Interviewer: The target is a CheX-like chemotaxis phosphatase domain from Desulfuromonadales, and its binding site poses a mixed problem. Greasy side chains sit beside acidic ones, with exposed backbone between them. How does one small protein satisfy all three? Here are the sequences we start from.
Target: MSEKLERDIFSALSTTLENMAFMEVELEAEGAQTYPAEEILVSRLLIHDPIQGELYLGMPKLLLRKIASSVYIMPEEEISDQMVLDMVCELINTVAGLFLNAYLPGDQTYSLGLPEEITDGQEDSPFEMKRWNYQVDNDLFSLVLAGDGFFDS
Starting binder: NEDIINLLRRMKRRVERDGSPDEDINAFLIAIIEGLIEALEELPEGGDLEYYRFKTMMTKRTIVYILSN

Predicted structure:
């Protein structure tokens, strides 16, 4: 059960970044570049049905700029701050869709909120949650899934 | 130019790693990618970058389609 959850999360991330930016997602490795909190954008997406929950994607702005550059085929210096924010929101939405399509039964529909930036450093969630750390090249990023129904075997 | 060339290098690596079962298709895609990289490396200032951006976009879409089928 938890192996399927971790597999479906990793697959959703990998598929998203490989198809959008041709970037290979790996599990966190020793020596990966970390960034101070002010250099990281966090987006949140609420999951309404059939399992109530929250998805969080935290990525360095520099990584998001590289991703956006690859998605739009534009030089990094032409990527605006708004485009960086839009990118993290587009990524979380795409990842959530791929994850839920893989994780839920094939005839099960789902309902999501709109992605939004989280600027507070702390979030109290009523749900059980799990954090995964990944990297693209040497840039570390993280994903958090919250929702009691995801963790009940 | 360098950002597009880096994208093209990642595209080549993806074809080499996870390409079509048809190796002739893979070789064709790699040749296209290598040709685009060479053209971009030689592109003079004021050259038609939008043409190569478009060709890169088309090649990117083709690879995603092939890898999905």
């Amino acid at each position: 059960m938890s192996e399927k959850l971790e597999r479906d999360i990793f697959s959703a991330l990998s598929t998203t970044l490989e198809n959008m930016a041709f970037m290979e997602v790996e599990l966190e490795a020793e020596g990966a570049q970390t960034y101070p909190a002010e250099e990281i954008l966090v987006s949140r997406l609420l999951i309404h049905d059939p399992i109530q929950g929250e998805l969080y994607l935290g990525m360095p702005k520099l990584l998001l700029r590289k991703i956006a550059s690859s998605v739009y085929i534009m030089p990094e210096e032409e990527i605006s701050d708004q485009m960086v924010l839009d990118m993290v929101c587009e990524l979380i939405n795409t990842v959530a869709g791929l994850f839920l399509n893989a994780y839920l039964p094939g005839d099960q529909t789902y309902s999501l909120g709109l992605p939004e930036e989280i600027t507070d450093g702390q979030e109290d969630s009523p749900f059980e949650m799990k954090r995964w750390n990944y990297q693209v090249d040497n840039d570390l990023f993280s994903l958090v899934l919250a929702g009691d129904g995801f963790f009940d075997s | 130019n360098e950002d597009i060339i880096n994208l093209l290098r990642r595209m080549k690596r993806r074809v080499e790693r996870d390409g079509s079962p048809d190796e002739d298709i893979n070789a064709f895609l790699i040749a296209i990618i290598e040709g685009l990289i060479e053209a971009l490396e030689e592109l003079p200032e004021g050259g038609d970058l939008e043409y190569y951006r478009f060709k890169t976009m088309m090649t990117k879409r083709t690879i995603v389609y092939i890898l999905s089928n």

Designer: By dividing the work. The binder is a 69-residue minibinder that uses two of its helices, the first and the third. On the target, Phe22 and Ile73 offer greasy surface, Glu18 and Glu24 offer negative charge, and the backbone around Met20 to Phe22 and Val71 to Ile73 offers hydrogen-bonding groups. In the starting model, the binder's Leu7, Met11, Ile63 and Val64 cover target Phe22, its Ile4 and Met57 cover Ile73, and its arginines and Lys60 handle much of the polar work. Everything here, structures and outcomes alike, is a computed prediction; no binding has been measured.

Interviewer: The first round takes the starting design as the current lead and makes two mutations, Asp3 to Ala on helix 1 and Lys60 to Met on helix 3. Briefly: the pair and binding?

Designer: Predicted to impair it. In the lead, Asp3 packs against target Pro75 and hydrogen-bonds to the backbone of Glu76, though its negative charge sits near target Glu76 and Glu77. Ala3 keeps only faint contact there. Lys60 hydrogen-bonds to the backbone of target Met20, Ser70 and Val71 while lying on Phe22; Met60 touches Phe22 and Ile73 but drops those hydrogen bonds. The likely reason is lost polar contact that grease doesn't repay, though the round can't divide the blame. The starting design stays in the lead.

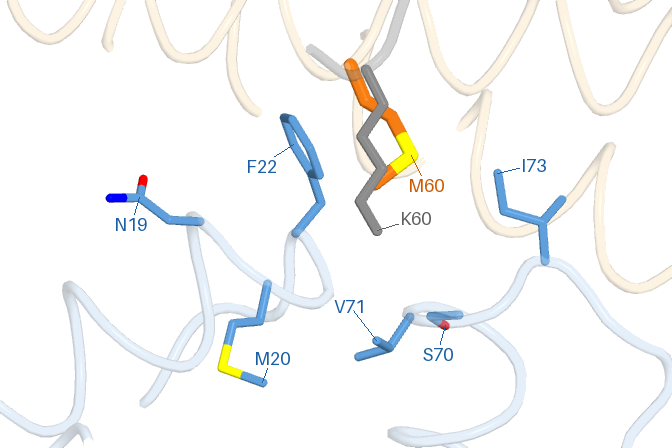
Lys60 to Met on the binder, with the old side chain in gray, the new one in orange, and target Asn19, Met20, Phe22, Ser70, Val71 and Ile73 in blue. Only one of the repeated predictions is pictured each time, with dashes for its possible hydrogen bonds; a bond that most other predictions lack is treated as absent in the text.

Interviewer: Next come three mutations: Met11 to Lys and Arg14 to Ile on helix 1, and Thr56 to Val on helix 3. Can this set be regarded as beneficial for engagement of the target?

Designer: No, it is predicted to be strongly detrimental. Met11 lies on target Phe22. Arg14 forms a salt bridge with target Glu18, hydrogen-bonds to its backbone and also packs on Phe22. Thr56 rests on target Ile73. The model finds no settled placement for the variant, so there are no new contacts to read. My inference is that a charge facing Phe22 and a greasy side chain facing Glu18 are each mismatched, but the three mutations aren't separated. The lead is unchanged.

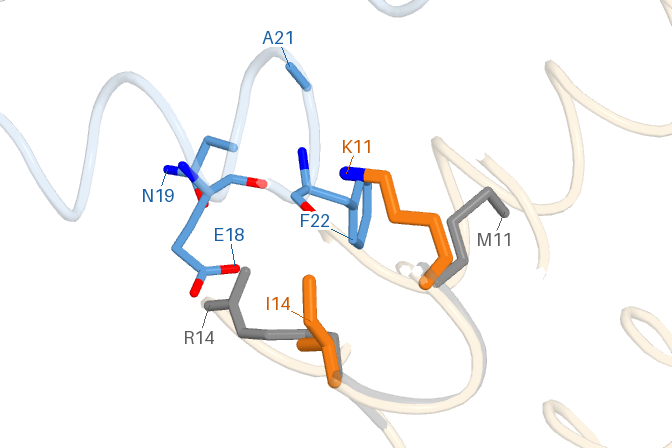
Met11 to Lys and Arg14 to Ile, laid onto the earlier design's pose, near target Glu18, Asn19, Ala21 and Phe22.

Interviewer: This round tries Met11 to Ile and Arg17 to His on helix 1, with Arg53 to Ile on helix 3. Predict the direction in which they shift affinity for the target.

Designer: Downward; affinity is predicted to drop a long way. Arg17 makes salt bridges with target Glu18 and Glu24. Arg53 hydrogen-bonds to the backbone of target Tyr72 and Ile73 and packs on Ile73. Again the variant has no dependable modelled position. Isoleucine can't make the hydrogen bonds of Arg53's side chain, and histidine is a weaker positive partner for two glutamates, which probably matters. Met11 to Ile stays greasy, so it is harder to judge. The starting design still leads.

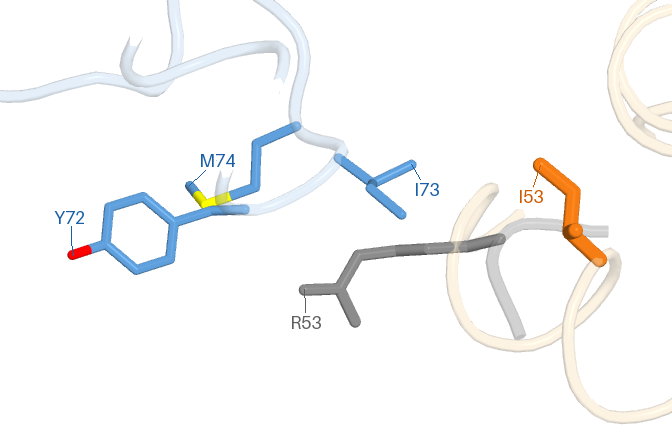
Arg53 to Ile, laid onto the earlier design's pose, near target Tyr72, Ile73 and Met74.

Interviewer: Now Asp3 to Glu on helix 1, with Lys60 to Tyr and Ile63 to Leu on helix 3. Is the combination an upgrade over the current lead for binding?

Designer: No, it's predicted to be a large downgrade. Glu3 keeps the negative charge that Asp3 holds near target Glu76 and Glu77. Tyr60 replaces the lysine that reaches three stretches of target backbone. Ile63 to Leu swaps one greasy residue for another against target Phe22. With no reliable pose for the variant, the contacts can't say which mutation does the harm. I'd suspect the loss of the lysine before the mild change at 63, but that is inference. The lead stands.

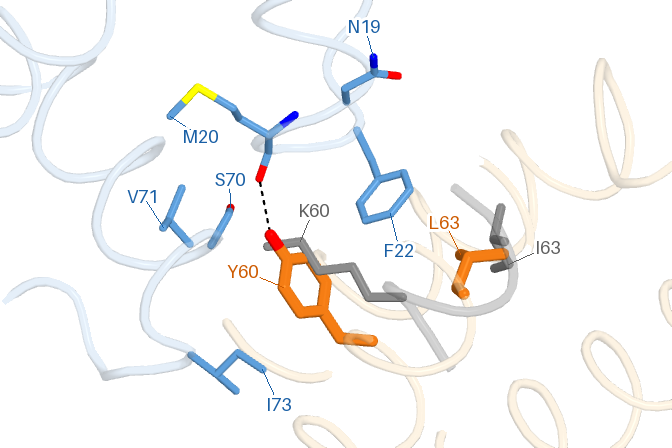
Lys60 to Tyr and Ile63 to Leu, near target Asn19, Met20, Phe22, Ser70, Val71 and Ile73.

Interviewer: Two mutations at opposite ends of the binder: Asp3 to Ser near the start of helix 1, and Ser68 to Asn near the end of helix 3. Judge the variant: does predicted binding to the target drop?

Designer: No, it climbs, by a clear margin in the prediction. Ser3 keeps the hydrogen bond to the backbone of target Glu76 without bringing a negative charge to Glu76 and Glu77. Ser68 has no steady contact with the target, whereas Asn68 hydrogen-bonds to target Asn19. Relief from charge repulsion is a plausible reason, and the added hydrogen bond is another; the two aren't tested apart. Ser3 and Asn68 both carry forward in the current lead.

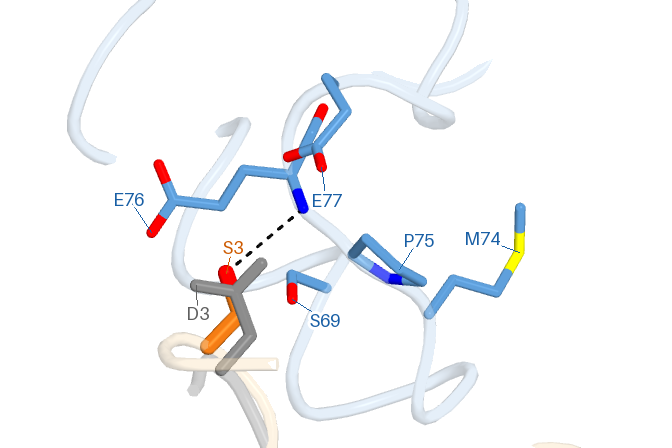
Asp3 to Ser, near target Ser69, Met74, Pro75, Glu76 and Glu77.

Interviewer: From that lead, Lys60 to Gln and Asn68 to Phe, both on helix 3. True or false: the variant binds the target less tightly than the current lead does?

Designer: True by prediction, and by a large margin. Gln60 is still polar but gives up lysine's positive charge. Phe68 replaces the side chain that hydrogen-bonds to target Asn19 with one that can't. The model doesn't settle on a placement, so what either new residue touches is unknown. Losing polar partners at both positions is the likely trouble, with no way to weigh one against the other. Lys60 and Asn68 stay.

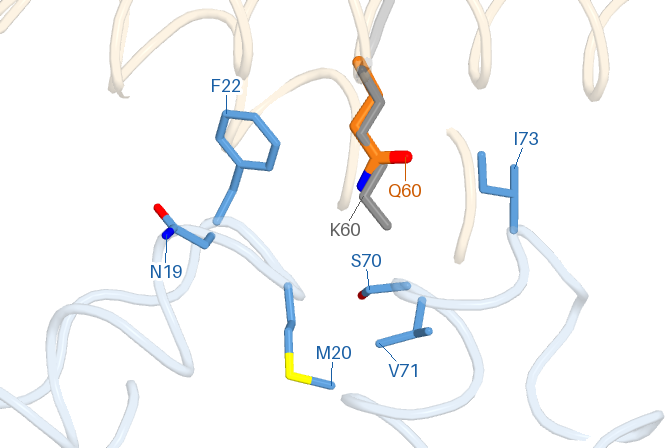
Lys60 to Gln, near target Asn19, Met20, Phe22, Ser70, Val71 and Ile73.

Interviewer: Three mutations this round: Ser3 to Glu on helix 1, and Lys60 to Ala and Asn68 to His on helix 3. Briefly: the set and binding?

Designer: Predicted to impair it badly. This time the variant's contacts can be read. Glu3 packs on target Pro75 but loses the hydrogen bond to the backbone of Glu76 and puts like charge beside Glu76 and Glu77. Ala60 still touches target Phe22 but makes none of lysine's hydrogen bonds. His68 keeps the bond to target Asn19, and Arg14 gains one there, while Val64 loses its packing on Phe22. Repulsion at 3 and lost hydrogen bonding at 60 both fit the result. The lead remains as it was.

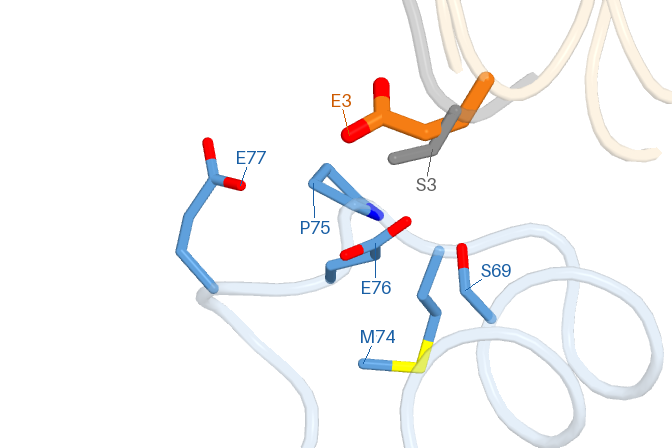
Ser3 to Glu, near target Ser69, Met74, Pro75, Glu76 and Glu77.

Interviewer: Next, Ile4 to Met and Arg17 to Ala on helix 1, with Val64 to Ser on helix 3. Can these be regarded as beneficial for engagement of the target?

Designer: No, the prediction is strongly detrimental. Met4 still packs on target Ile73, so that exchange looks mild on contacts. Ala17 loses the salt bridges to target Glu18 and Glu24, and Ser64 scarcely reaches Phe22, where Val64 packs. Elsewhere, Ser3 loses its hydrogen bond to the Glu76 backbone, and Leu7 comes away from target Phe22 and Ile73. Lost charge pairing and lost greasy contact probably both contribute. Ile4, Arg17 and Val64 are retained.

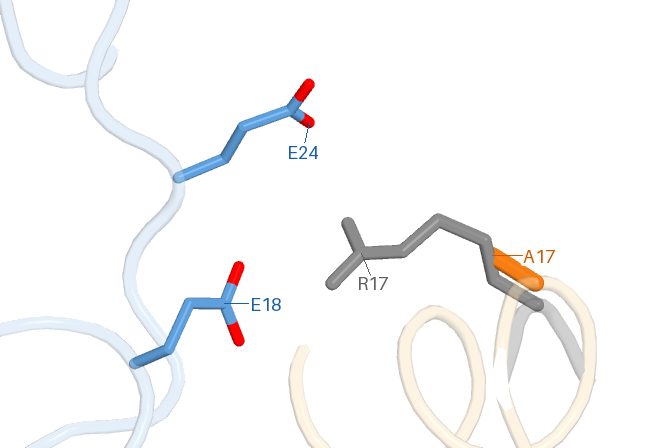
Arg17 to Ala, near target Glu18 and Glu24.

Interviewer: Asn6 to Asp on helix 1 and Thr56 to Val on helix 3. Predict the direction in which they shift affinity for the target.

Designer: Upward; affinity is predicted to rise clearly. Residue 6 has no steady target contact before or after. Residue 56 packs on target Ile73 both ways, but valine is the greasier side chain, which may suit that isoleucine better. The contact list doesn't make the case by itself: Leu7 loses its packing on Ile73, and Arg17 its packing on Glu24. The gain belongs to the pair, and Asp6 and Val56 join the current lead.

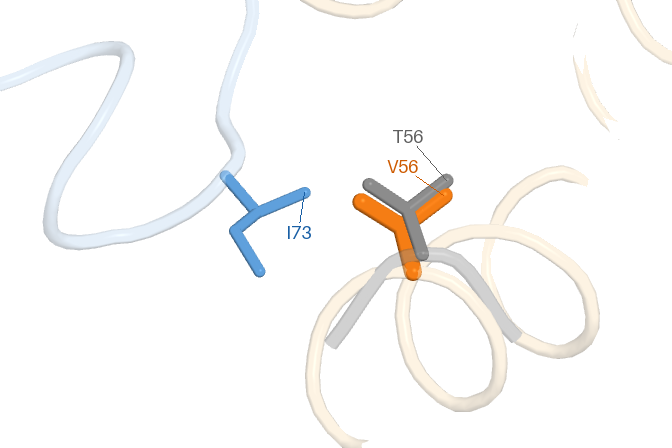
Thr56 to Val, near target Ile73.

Interviewer: On that new lead, Ser3 to Glu on helix 1, with Lys60 to Glu and Leu67 to His on helix 3. Is this an upgrade over the current lead for binding?

Designer: No, a severe downgrade is predicted. Ser3 packs on target Pro75 and hydrogen-bonds to the Glu76 backbone; Glu3 returns a negative charge to an acidic neighborhood. Lys60 hydrogen-bonds to the backbone of target Met20 and lies on Phe22, and glutamate reverses its charge. Leu67 only grazes Phe22, so less is at stake there. The variant has no trustworthy pose. The two added negative charges are my leading suspects, not a proven cause. The lead holds.

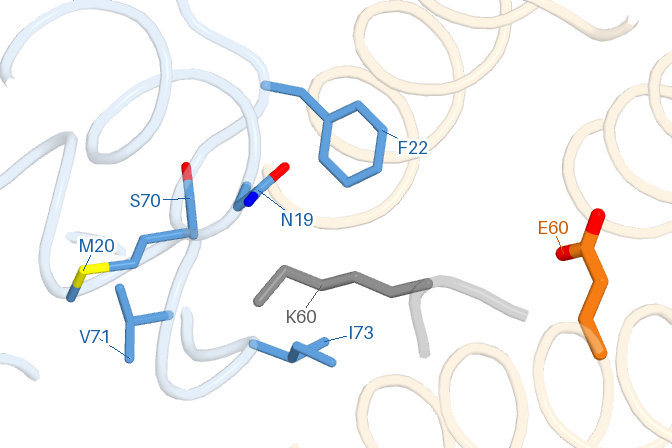
Lys60 to Glu, laid onto the earlier design's pose, near target Asn19, Met20, Phe22, Ser70, Val71 and Ile73.

Interviewer: Two helix 1 mutations, Leu7 to Val and Arg14 to Leu. Judge the variant: does predicted binding to the target drop?

Designer: Yes, it drops sharply in the prediction. Leu7 packs on target Phe22 and Ser70, and valine offers a smaller greasy surface. Arg14 pairs with target Glu18 while lying against Phe22; leucine can do the greasy half of that job but not the charged half. The modelled complex is too uncertain to show what replaces these contacts. Losing the salt bridge is a reasonable explanation, with the smaller residue at 7 possibly adding to it. Leu7 and Arg14 stay in the lead.

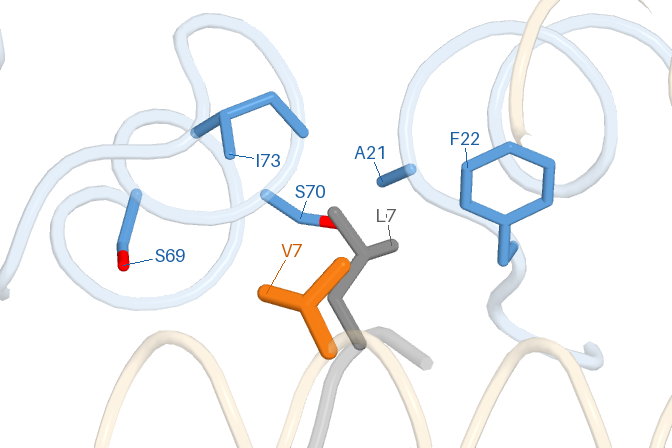
Leu7 to Val, near target Ala21, Phe22, Ser69, Ser70 and Ile73.

Interviewer: Ser3 to Lys on helix 1, with Val56 to Tyr and Asn68 to Ser on helix 3. True or false: the variant binds the target less tightly than the current lead does?

Designer: True, with a large predicted loss. Lysine at 3 might be expected to like the nearby target acids, yet it doesn't rescue this set. Tyr56 puts a much bulkier side chain where Val56 packs on target Ile73, and Ser68 reverts the asparagine that bonds to target Asn19. No firm pose emerges, so the contacts don't explain the result. Crowding by tyrosine is one possibility. The current lead keeps Ser3, Val56 and Asn68.

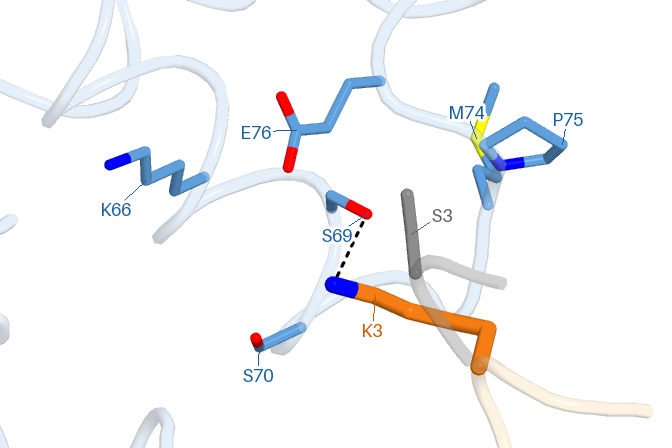
Ser3 to Lys, near target Lys66, Ser69, Ser70, Met74, Pro75 and Glu76.

Interviewer: Arg53 to Leu and Lys60 to Tyr, both on helix 3. Briefly: the pair and binding?

Designer: Predicted to impair it severely, even though many contacts survive. Leu53 packs on target Ile73 and Pro75 but loses arginine's hydrogen bond to the Ile73 backbone. Tyr60 keeps the hydrogen bond to the Met20 backbone and touches both Phe22 and Ile73. Around them, Ser3 and Ile4 pick up contacts with target Ser69, Glu76 and Met74, while Leu7 leaves Phe22, Val64 leaves Asn19 and Asn68 loses its hydrogen bond to Asn19. Both mutations remove positive charge, which may hurt beside an acidic target. Arg53 and Lys60 remain.

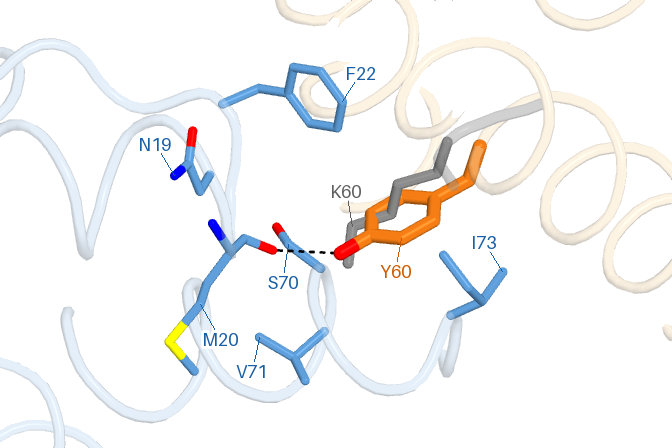
Lys60 to Tyr in the later lead, near target Asn19, Met20, Phe22, Ser70, Val71 and Ile73.

Interviewer: This round leaves the interface: Glu2 to Gln on helix 1, Glu45 to Pro in a loop, and Arg61 to Gln on helix 3. Can the set be regarded as beneficial for engagement of the target?

Designer: No, it is predicted to be inconsequential. None of the three positions has a steady target contact before or after, and no interface contact changes. Two charges disappear and a loop gains a proline, with about the same expected binding. That fits positions that face away from the target's surface chemistry. The mutations aren't carried forward.

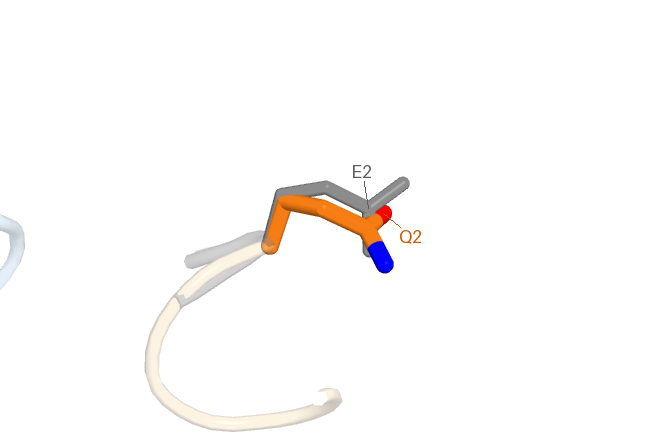
Glu2 to Gln, with no target residue close enough to be drawn.

Interviewer: Ser20 to Pro in the loop after helix 1, Ala31 to Ser on helix 2, and Arg61 to Gln on helix 3. Predict the direction in which they shift affinity for the target.

Designer: Upward; affinity is predicted to rise plainly. Yet none of these residues steadily touches the target, before or after, so the contacts don't explain the gain. Proline can stiffen a loop, which might help the binder hold its shape, but that is a guess. Arg61 to Gln also appears in the preceding neutral set, so it is not an obvious source on its own. Pro20, Ser31 and Gln61 enter the current lead together.

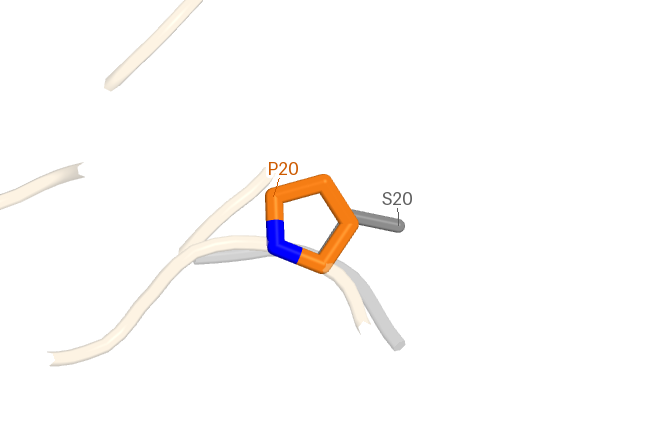
Ser20 to Pro, with no target residue close enough to be drawn.

Interviewer: More prolines: Gly19 to Pro in the same loop and Glu23 to Pro on helix 2. Is the pair an upgrade over the current lead for binding?

Designer: No, it's a sideways move in the prediction. Neither position meets the target in either version. The one listed change at the interface is that Arg14 no longer packs on target Glu18, and that isn't enough to shift the expected binding. Whatever Pro20 may contribute, extra prolines nearby add nothing visible. Gly19 and Glu23 stay.

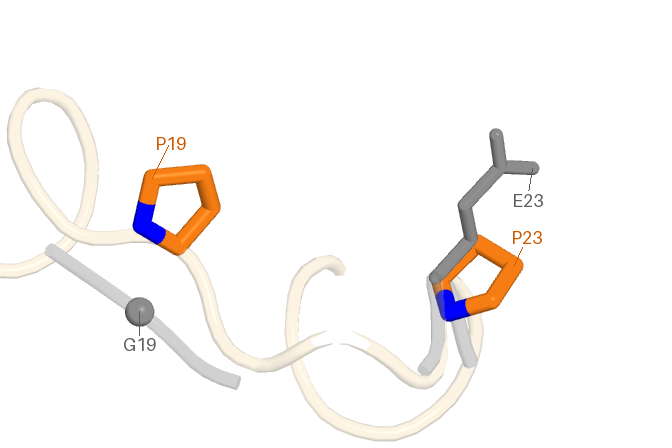
Gly19 to Pro and Glu23 to Pro, with no target residue close enough to be drawn.

Interviewer: Leu29 to Phe on helix 2 and Glu45 to Pro in its loop. Judge the variant: does predicted binding to the target drop?

Designer: No, it holds about steady. Both positions are clear of the target before and after. Ser3 loses its packing on target Pro75, without a noticeable predicted cost. A larger aromatic residue at 29 has no target surface to use, which probably explains its small effect. The lead doesn't change.

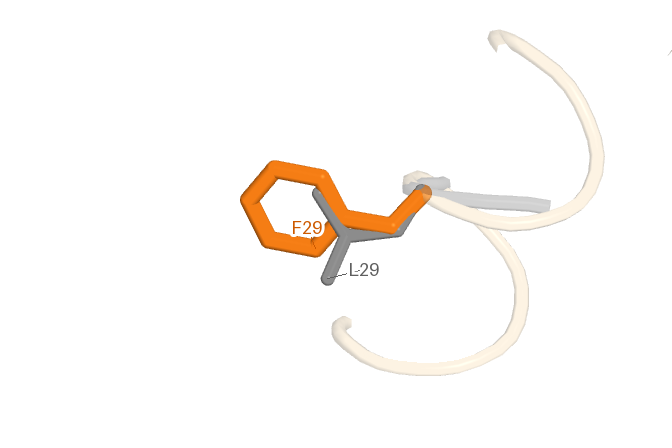
Leu29 to Phe, with no target residue close enough to be drawn.

Interviewer: Glu34 to Asp on helix 2 and Phe54 to Tyr on helix 3. True or false: the variant binds the target less tightly than the current lead does?

Designer: False; predicted binding is roughly equal. Each mutation is conservative: one acid for another, one aromatic for another. Neither residue contacts the target in either version, and the interface is unchanged. Glu34 and Phe54 stay.

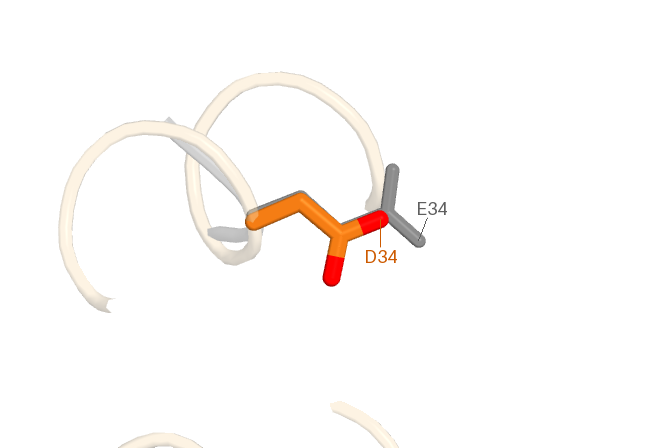
Glu34 to Asp, with no target residue close enough to be drawn.

Interviewer: So which design finishes best, and how does it differ from the start?

Designer: The lead set by the Ser20, Ala31 and Arg61 round. It carries Ser3, Asp6, Pro20, Ser31, Val56, Gln61 and Asn68, and it is predicted to bind far better than the starting design, with a confidently modelled interface.
Final binder: NESIIDLLRRMKRRVERDGPPDEDINAFLISIIEGLIEALEELPEGGDLEYYRFKVMMTKQTIVYILNN

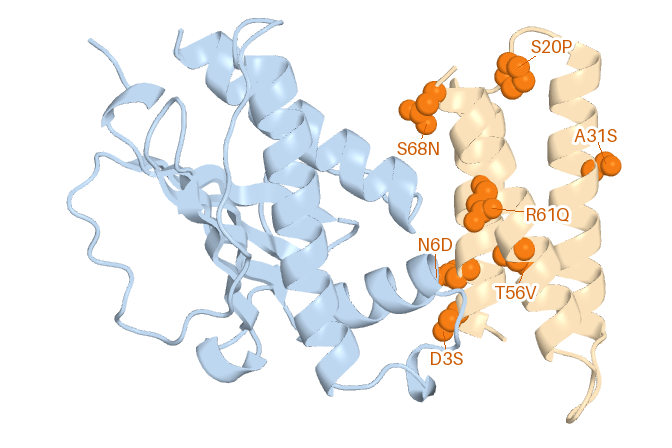
The whole final complex, with the target in pale blue, the binder in pale orange, and the side chains that differ from the start as orange spheres.

Interviewer: What does this target want from a binder?

Designer: The predictions favor a greasy core framed by positive charge. Against target Phe22, keep Leu7, Met11, Ile63 and Val64; against Ile73, keep Ile4, Val56 and Met57. Val56 appears in both a failing set and an improving one, so it helps only in the right company.

Around that core, keep Arg14 and Arg17 facing Glu18 and Glu24, and Arg53 on the backbone near Ile73. Every set that replaces one of these arginines is predicted to do far worse, though always alongside other mutations. Lys60 shows the same pattern: methionine, tyrosine, glutamine, alanine and glutamate all appear in losing sets, and tyrosine loses even while keeping a hydrogen bond to Met20.

At the edges, small and polar looks best. Ser3 reaches the Glu76 backbone without adding negative charge, while glutamate there appears only in losing sets. Asn68 can bond to target Asn19, but His68 does too in a losing set, so that bond alone is not enough.

Avoid acids near Glu76 and Glu77, and don't trade the arginines or Lys60 for grease. Away from the interface, most changes look neutral. The Pro20, Ser31 and Gln61 set is the exception, and its benefit remains unexplained.